Side-chain swaps in an antibody Fv against a Rhizobiaceae DUF982 domain-containing protein

Target sequence: MDPKFWNKPICFEAASSQEWRIVNSTAEAALILMNQWPLASGKKLVKAKKVCIKVLEGKRSVDKARVAFMKAAKEARIPVEG

Starting Fv: VH: QVQLQESGPGLVKPSETLSLTCTVSGGSVIDYHHAWGWIRQPPGKGLEWIGSIFSRDITSYNPSLKSRVTISVDTSKNQFSLKMNSMTAADTAVYYCARYEFVFGSSEIHGLSFAVDYWGQGTLVTVSS VL: QSALTQPPSVSGAPGQRVAISCTGSSANKDSENAIHWYQQLPRTAPKLLIYGSDKRASGVPDRFSGSQSGTSASLVITGLQPEDEADYFCQSSEWFSINTVFGTGTKVTVL

In silico complex, binder last:
Amino acid sequence: MDPKFWNKPICFEAASSQEWRIVNSTAEAALILMNQWPLASGKKLVKAKKVCIKVLEGKRSVDKARVAFMKAAKEARIPVEG
Amino acid sequence: QVQLQESGPGLVKPSETLSLTCTVSGGSVIDYHHAWGWIRQPPGKGLEWIGSIFSRDITSYNPSLKSRVTISVDTSKNQFSLKMNSMTAADTAVYYCARYEFVFGSSEIHGLSFAVDYWGQGTLVTVSS
Amino acid sequence: QSALTQPPSVSGAPGQRVAISCTGSSANKDSENAIHWYQQLPRTAPKLLIYGSDKRASGVPDRFSGSQSGTSASLVITGLQPEDEADYFCQSSEWFSINTVFGTGTKVTVL
């Protein structure tokens, strides 16, 4: 399966470890949002999950997932660099 | 062709920690197409998922085992590992390492999931005094 | 969340058809998660047989087929052969999650 790589990675500070982490693909972003996200709910979180799935299905461009992930990170007050 | 090989002790004393390693050949353990996991099977019984890791630090664990399980990746050796604390006789099983592939369902069954496309040979771990 | 339920055993004579059910309820009502099937021959590791509900893995004979309707899936073996005597497990995962759930397992006996 195509993980839908991004042209530019995103770096973010994982809340549990306070270590910086690199996200390179839509698949990776989706797994982080589903399995390791500090918020259980949120408008941007919900949007980011939906957009990532659409991108993985080939129905949206990878840039949509990258942008949605950054917005969800901002909502969660996660330090992020694009 | 990807191959997975478990290594570690076959005998562990009660209350001690199990450490197993899976060596990946024919592919990279840090690839963004796959997740890596551990599955066990007590003698004569079914398969139980222990936990999985994607991209070396996205982990998920079986809730019944979560408090005593850690899965990690060693990129320099192209390996991933299982550590399980506080072993008991109920943990006696064959332990398999596994590679997971993302799969789509059919047009009727819409969904994204993981299937295990490669299994290790399995290693028996006996917990006995 | 409960495990996927399979019959403990099924049997058939050579050449016959057997079917193995895999029934469960995912708490995720919005998506029907695809069911995968594994064959485990005696004293060997499992191997992928059917994935994505109905797709055969490489090298799997076409007498093996899978189908799924909702949360119920079925593995069918037509033209049953002695080498098909094995344990069969279904498996699902939550929507795009590395959490996995295995079925209870079915022993196929060839009479």
């Amino acid at each position: 399966m195509d993980p839908k790589f991004w042209n530019k990675p995103i770096c973010f500070e994982a809340a549990s470890s306070q270590e910086w982490r690199i996200v390179n693909s839509t698949a990776e972003a989706a797994l982080i949002l589903m399995n390791q996200w500090p918020l259980a709910s949120g408008k941007k979180l919900v949007k980011a999950k939906k957009v990532c799935i659409k991108v993985l299905e080939g129905k949206r461009s990878v840039d949509k997932a990258r942008v949605a992930f950054m917005k969800a990170a901002k909502e969660a007050r996660i330090p992020v660099e694009g | 062709q990807v191959q997975l090989q478990e290594s570690g002790p076959g005998l562990v004393k009660p209350s001690e920690t199990l450490s197993l390693t899976c060596t990946v050949s024919g592919g990279s353990v840090i690839d963004y197409h796959h997740a890596w996991g551990w599955i066990r099977q007590p003698p004569g019984k079914g398969l139980e998922w222990i936990g999985s890791i994607f991209s070396r630090d996205i982990t998920s664990y079986n809730p019944s085992l979560k408090s005593r399980v850690t899965i990690s990746v060693d990129t320099s050796k192209n390996q991933f590992s299982l550590k399980m604390n506080s072993m008991t006789a109920a943990d006696t099983a064959v332990y398999y390492c596994a590679r997971y592939e993302f799969v789509f369902g059919s047009s009727e069954i819409h969904g994204l999931s993981f299937a295990v496309d490669y299994w290790g040979q399995g290693t028996l771990v006996t917990v006995s005094s | 969340q409960s495990a996927l339920t399979q019959p403990p055993s099924v049997s058939g004579a050579p050449g016959q058809r057997v079917a193995i059910s895999c029934t469960g309820s995912s708490a995720n009502k919005d998506s029907e998660n695809a069911i995968h099937w594994y064959q485990q021959l005696p004293r060997t590791a499992p191997k992928l047989l059917i994935y994505g509900s109905d797709k055969r893995a490489s090298g799997v004979p076409d007498r093996f087929s899978g189908s799924q309707s909702g949360t119920s899936a079925s593995l069918v073996i037509t033209g049953l052969q002695p080498e098909d005597e094995a344990d069969y497990f279904c498996q699902s995962s939550e929507w795009f999650s590395i959490n996995t759930v295995f079925g209870t397992g079915t022993k196929v006996t060839v009479l």

The site on this DUF982 protein was largely helical, taking in residues from Ala27 to Asn35 and from Ile53 to Glu57. Around them lay the strand residue Arg21 and the loop residues Met1, Pro3, Ser25, Gln36 and Lys59.

Antibody residues and swaps are marked HC (heavy chain) or LC (light chain), and unmarked residues belong to the target. Numbering is sequential along each chain. All structures and changes in binding came from a computational model that judged predicted interfaces, and none was measured. Each mutant was compared with the parent sequence, the best design up to that point.

1. HC F102L replaced a phenylalanine in CDR-H3 of the starting Fv, which had no reliable pose from which to read contacts. The mutant outperformed it in silico and became the parent sequence. HC Leu102 rested against Met1, suggesting that a smaller, flexible hydrophobic group settled there more easily than a rigid ring.

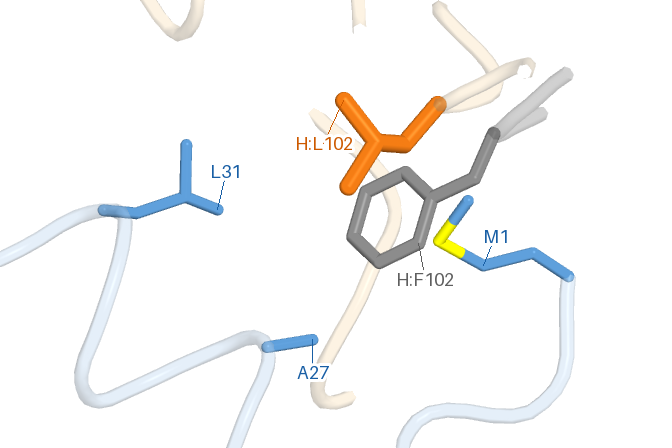
HC F102L near Met1, Ala27 and Leu31, with the old side chain gray, the new one orange and target residues blue. Only one of the repeated predictions is pictured each time, with dashes for its possible hydrogen bonds; a bond that most other predictions lack is treated as absent in the text.

2. HC S55P changed a CDR-H2 serine that hydrogen-bonded to Arg21. Predicted affinity decreased, and the swap was dropped. The mutant could not be placed on the target with confidence. Proline has no hydroxyl and restricts the backbone, and either could have unsettled the loop.

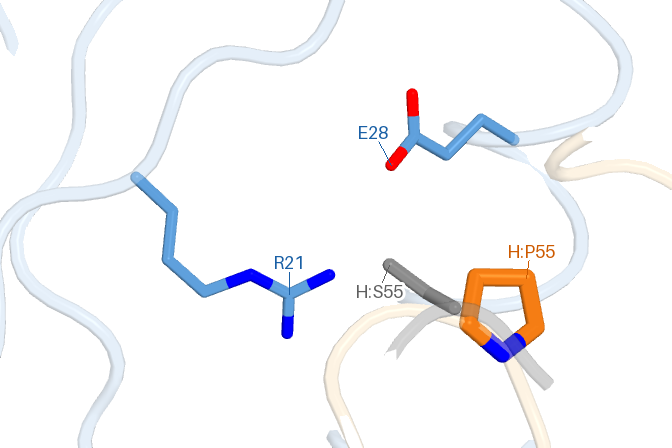
HC S55P with Arg21 and Glu28.

3. HC Y32H exchanged a CDR-H1 tyrosine that lay against Phe5 and Glu28. This mutant was predicted to bind more tightly and was carried forward. HC His32 contacted Pro3, Phe5 and Ser25, hydrogen-bonded to Asn24 and Glu28, and made a further main-chain hydrogen bond with Glu28. The compact imidazole probably let the loop approach this polar patch while keeping a ring for packing.

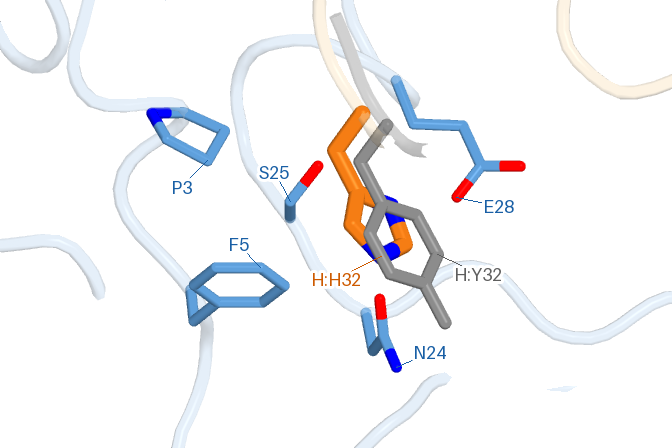
HC Y32H among Pro3, Phe5, Asn24, Ser25 and Glu28.

4. LC F96Y added a hydroxyl to a CDR-L3 ring that touched Ala30, Met34, Ile53 and Leu56, at a position whose backbone hydrogen-bonded to Asn35. The result was a poorer predicted binder. The tyrosine kept Met34, Ile53 and the backbone bond but lost Ala30 and Leu56. LC Trp95 also left Ile53, although HC His32 gained packing on Glu28. This nonpolar patch between the helices seemed ill suited to a longer, polar-tipped side chain.

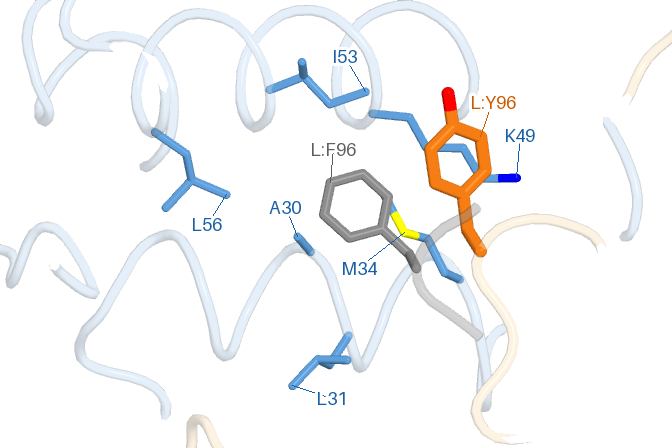
LC F96Y with Ala30, Leu31, Met34, Ile53 and Leu56.

5. HC H33F replaced a CDR-H1 histidine that packed against Met1 and Pro3 and hydrogen-bonded to the Met1 backbone. It underperformed in silico. Only the Pro3 contact survived. Phenylalanine has no ring nitrogen to hydrogen-bond with, which may explain why the hold on Met1 was lost.

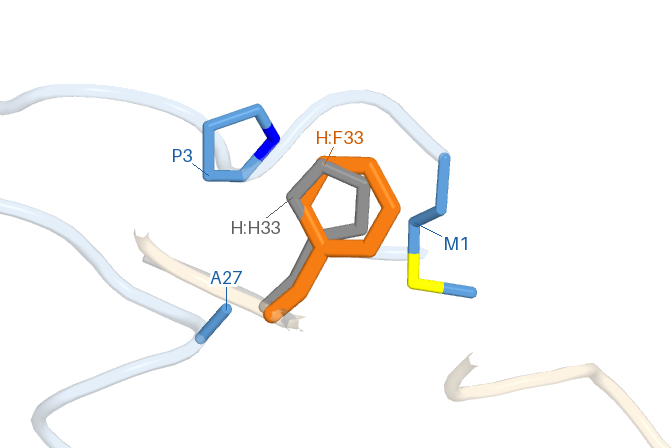
HC H33F beside Met1, Pro3 and Ala27.

6. HC H32V took out the histidine that contacted Pro3, Phe5 and Ser25 and hydrogen-bonded to Asn24 and Glu28. The mutant was expected to be a weaker binder, so the histidine stayed. Valine merely grazed Pro3, Ser25, Glu28 and Leu31. Being smaller than tyrosine was evidently not enough, and the position appeared to need the reach and polarity of the imidazole.

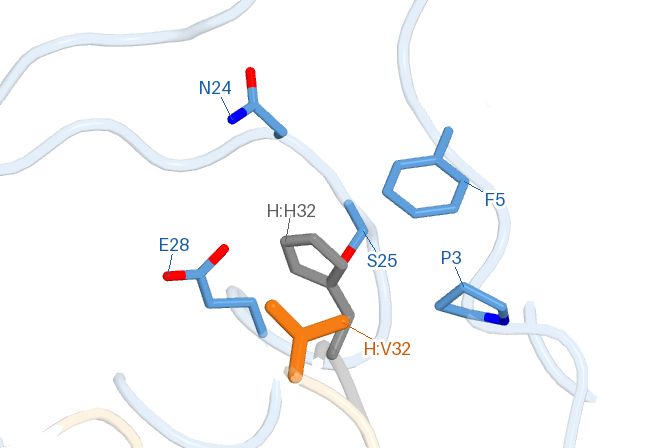
HC H32V with Pro3, Phe5, Asn24, Ser25 and Glu28.

7. HC F104Y altered a CDR-H3 phenylalanine lying on Met1, Leu56 and Glu57. The model predicted weaker binding. Yet the tyrosine kept those contacts and added a hydrogen bond to the Leu56 backbone, while HC His32 gained packing on Glu28. The contacts did not explain the loss, though stripping water from the hydroxyl may have cost more than the new bond repaid.

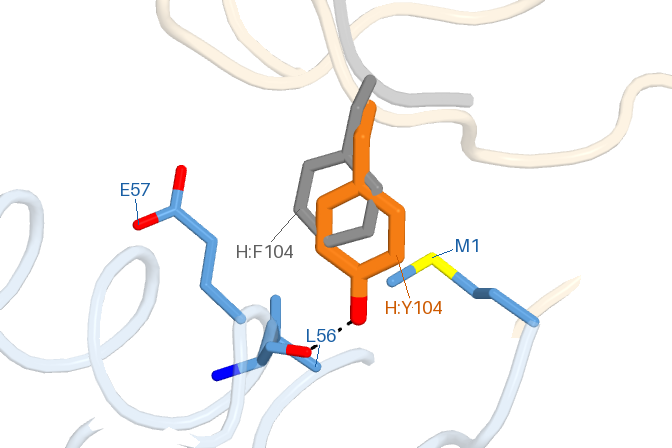
HC F104Y against Met1, Leu56 and Glu57.

8. HC L112H swapped a CDR-H3 leucine in contact with Met1, Ile53 and Leu56. Predicted affinity fell sharply, and no dependable pose emerged. All of the leucine's partners were hydrophobic, so a flat, polar ring was probably a poor match in both shape and chemistry.

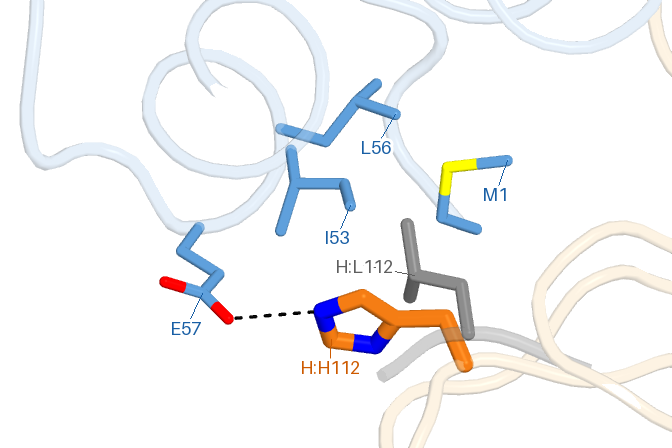
HC L112H near Met1, Ile53, Leu56 and Glu57.

9. HC L102F put the original phenylalanine back in place of the leucine touching Met1, now with HC His32 present. This mutant underperformed the parent sequence in silico. The ring reached Leu31 as well as Met1, so lost contact was not the explanation. Leucine had now been preferred in two backgrounds, perhaps because it fitted with less strain.

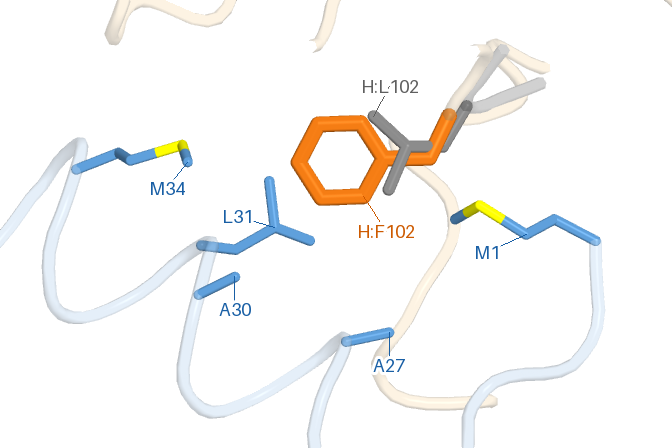
HC L102F with Met1, Ala27, Ala30, Leu31 and Met34.

10. HC I58R changed a CDR-H2 isoleucine that sat against Ile32 and Asn35. The mutant was expected to be a much weaker binder, and its position on the target became uncertain. A long, charged side chain presumably could not reproduce that close packing, and the positive charge of nearby Arg21 may have made matters worse.

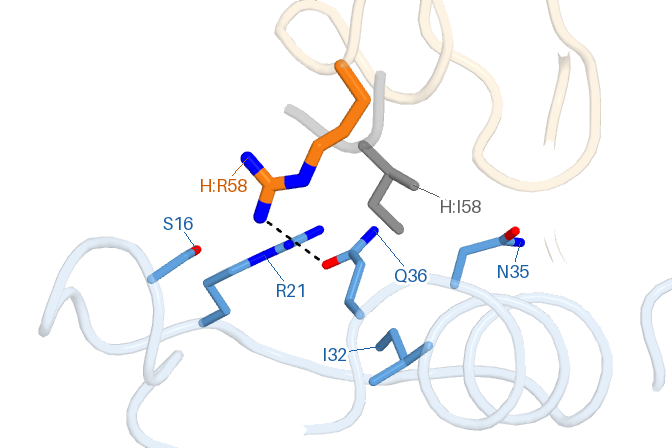
HC I58R near Arg21, Ile32, Asn35 and Gln36.

11. LC E94L replaced a CDR-L3 glutamate that only brushed Met34. Predicted affinity was essentially unchanged, and the parent sequence was retained. The leucine found no consistent partner. Elsewhere, HC His32 gained packing on Glu28 and HC Leu102 on Leu31, while LC Trp95 lost Ile53. The position seemed too peripheral for its chemistry to matter much.

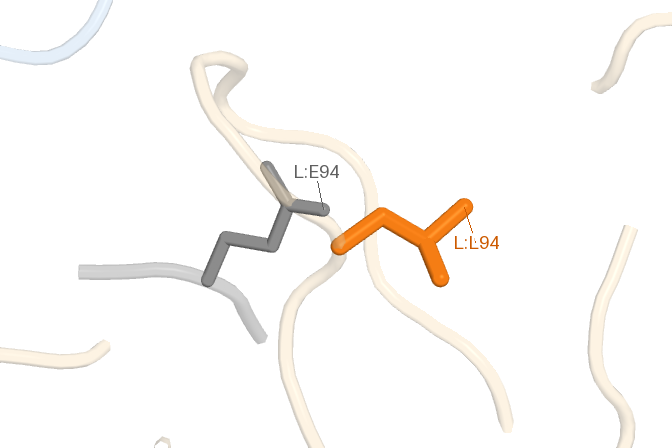
LC E94L, with the old binder laid onto the new pose and no target residue near enough to draw.

12. LC F96L returned to the phenylalanine that touched Ala30, Met34, Ile53 and Leu56 and bonded through its backbone to Asn35. The mutant was predicted to bind far more tightly and became the parent sequence. Leucine traded Leu56 for Leu31 and kept the other contacts. In addition, HC Leu102 reached Leu31, LC Ser97 met Met34, and HC Glu108 formed a salt bridge with Lys59. Taken with the tyrosine result, this suggested that a compact aliphatic group here let both CDR3 loops seat better.

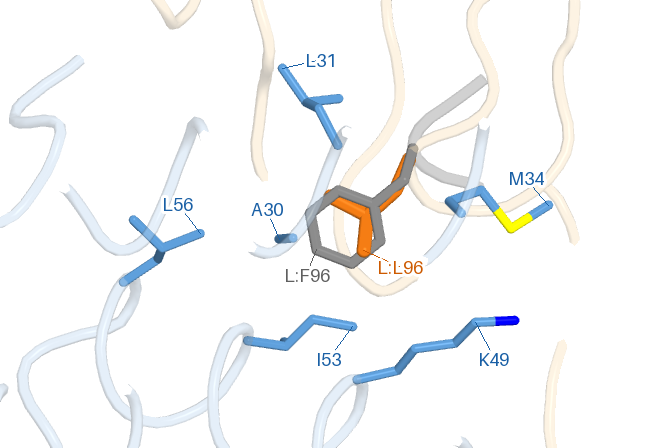
LC F96L among Ala30, Leu31, Met34, Ile53 and Leu56.

13. LC S97T added a methyl group to the CDR-L3 serine resting on Met34. It proved a much poorer predicted binder. Threonine made only glancing contact with Met34 and Asn35. Although HC Ile58 picked up Ile32, HC Leu102 lost Leu31, LC Ile98 lost its packing on Asn35, and the Lys59 salt bridge disappeared. Even a little added bulk may have shifted the loop off the helix.

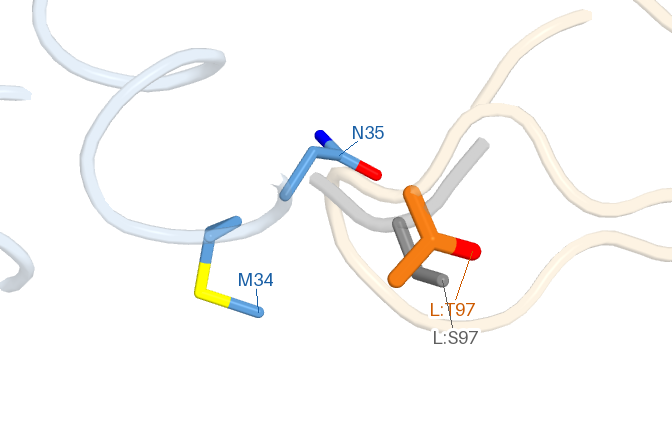
LC S97T beside Met34 and Asn35.

14. HC residues were left alone in LC W95F, which shrank the CDR-L3 tryptophan lying on Ile53. Predicted affinity decreased steeply. Phenylalanine touched both Met34 and Ile53, HC Ser55 gained a hydrogen bond to Glu28, and HC Ile58 met Ile32. However, LC Leu96 lost Ile53, HC Leu102 lost Leu31, and the Lys59 salt bridge broke. The broad indole may have been holding its neighbors in register.

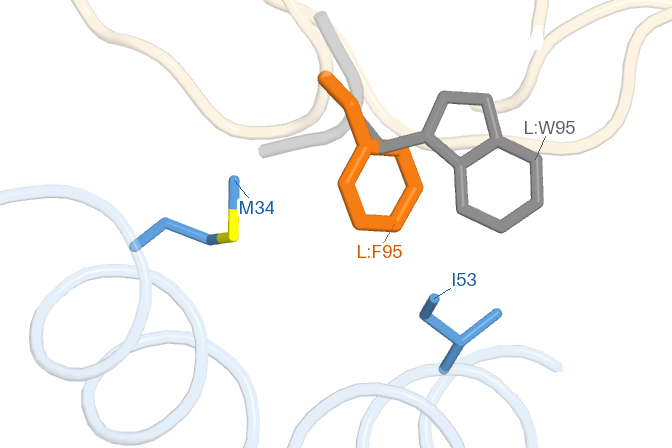
LC W95F with Met34 and Ile53.

15. HC L112E introduced a carboxylate at the leucine that now packed against Met1 and Leu56. The mutant underperformed by a wide margin in silico and had no trustworthy pose. As with histidine, a polar group on this hydrophobic surface was the likely problem, possibly compounded by repulsion from Glu57.

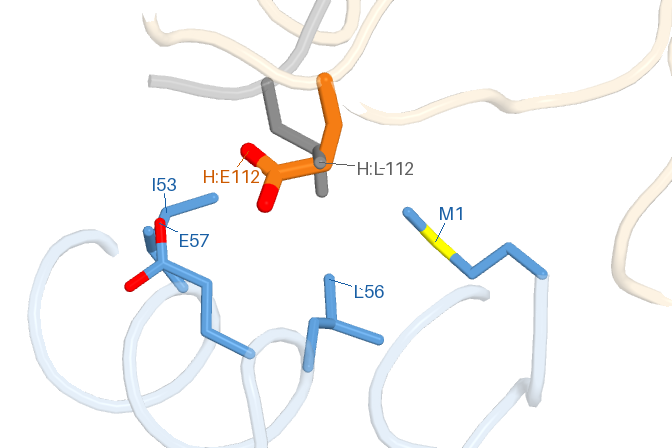
HC L112E near Met1, Ile53, Leu56 and Glu57.

16. HC F54Y modified a CDR-H2 phenylalanine that contacted Glu28 and Leu31. Mutant and parent sequence performed about equally in silico, and the swap was not kept. Tyrosine retained only Leu31. HC His32 gained Pro3 and a hydrogen bond to Ser25, while HC His33 lost Pro3, so the small changes may have canceled out.

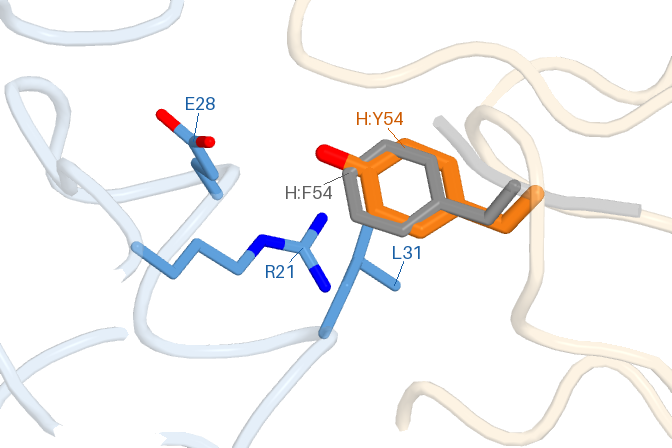
HC F54Y with Arg21, Glu28 and Leu31.

17. LC S97F put a large ring in place of the serine next to Met34. Much weaker binding was predicted. The phenylalanine lay on Asn35 instead, HC Leu102 lost Leu31, HC Leu112 lost Leu56, and the Lys59 salt bridge was absent. Both larger residues tried here had disturbed CDR-H3 contacts, which pointed to a tight limit on space.

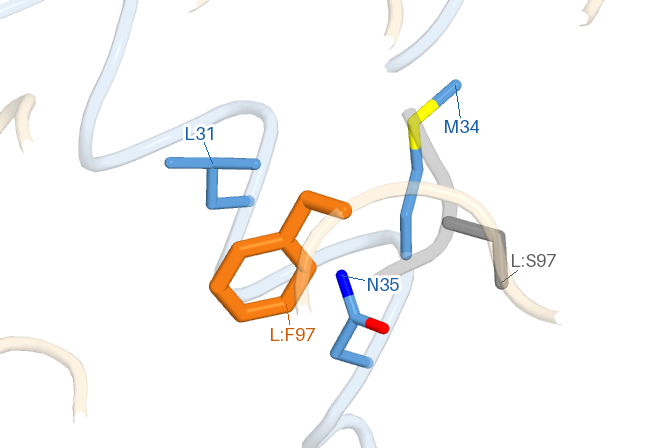
LC S97F near Leu31, Met34 and Asn35.

18. HC G111P replaced a CDR-H3 glycine that had no consistent contact with the target. The mutant was expected to be a far weaker binder. Proline did touch Ile53, but LC Leu96 lost that same residue, LC Ser97 left Met34, and HC Glu108 no longer paired with Lys59. Glycine probably allowed a loop shape, or left room, that proline could not.

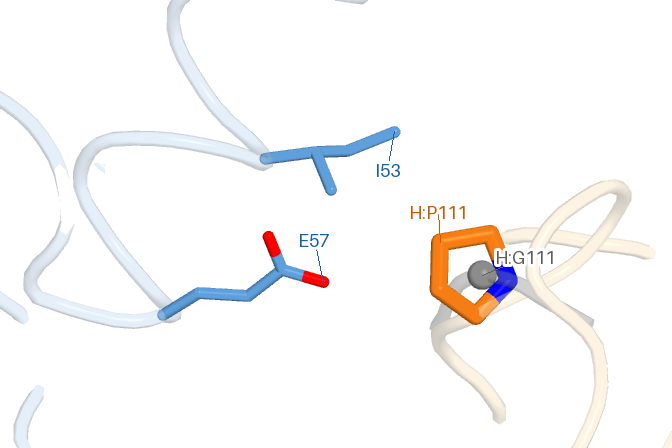
HC G111P with Ile53 and Glu57.

The best design carried HC F102L, HC Y32H and LC F96L. It was a far better predicted binder than the starting Fv, although its modeled interface was only moderately confident.

Final Fv: VH: QVQLQESGPGLVKPSETLSLTCTVSGGSVIDHHHAWGWIRQPPGKGLEWIGSIFSRDITSYNPSLKSRVTISVDTSKNQFSLKMNSMTAADTAVYYCARYELVFGSSEIHGLSFAVDYWGQGTLVTVSS VL: QSALTQPPSVSGAPGQRVAISCTGSSANKDSENAIHWYQQLPRTAPKLLIYGSDKRASGVPDRFSGSQSGTSASLVITGLQPEDEADYFCQSSEWLSINTVFGTGTKVTVL

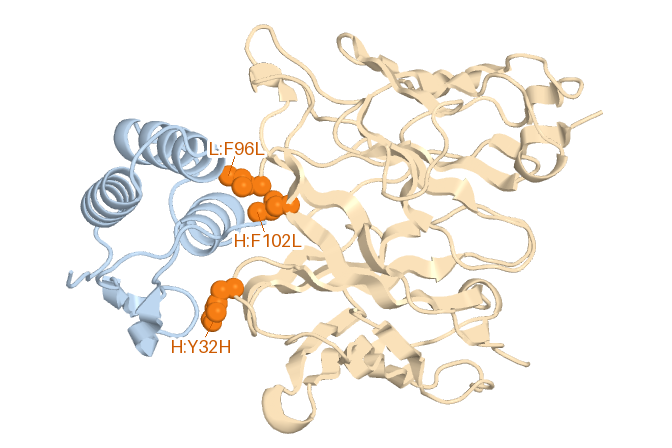
The final complex, with the target pale blue, the binder pale orange and side chains that differ from the start as orange spheres.

The predictions favored a hydrophobic center covering Met1, Ala30, Leu31, Met34, Ile53 and Leu56. Leucine suited HC 102, HC 112 and LC 96, supported by the rings of HC Phe104 and LC Trp95. HC Phe114 also lay on Leu31, but was never varied. Around that center, the model preferred histidine at HC 32 by Glu28 and at HC 33 by Pro3, isoleucine at HC 58 against Asn35 and Gln36, and the small LC Ser97 and HC Gly111. Further polar contacts joined HC Asp57 to Arg21, HC Glu108 to Lys59, HC Glu101 to the Met1 backbone, and the backbones of LC Leu96 and LC Ile98 to Asn35, though none was tested on its own.

The predictions disfavored aromatic rings at HC 102 and LC 96, polar or charged groups at HC 112, arginine at HC 58, a hydroxyl on HC Phe104, a smaller ring at LC 95, extra bulk at LC 97, and proline at HC 55 or HC 111. An added contact was a poor guide by itself, since several mutants gained one and still lost predicted affinity.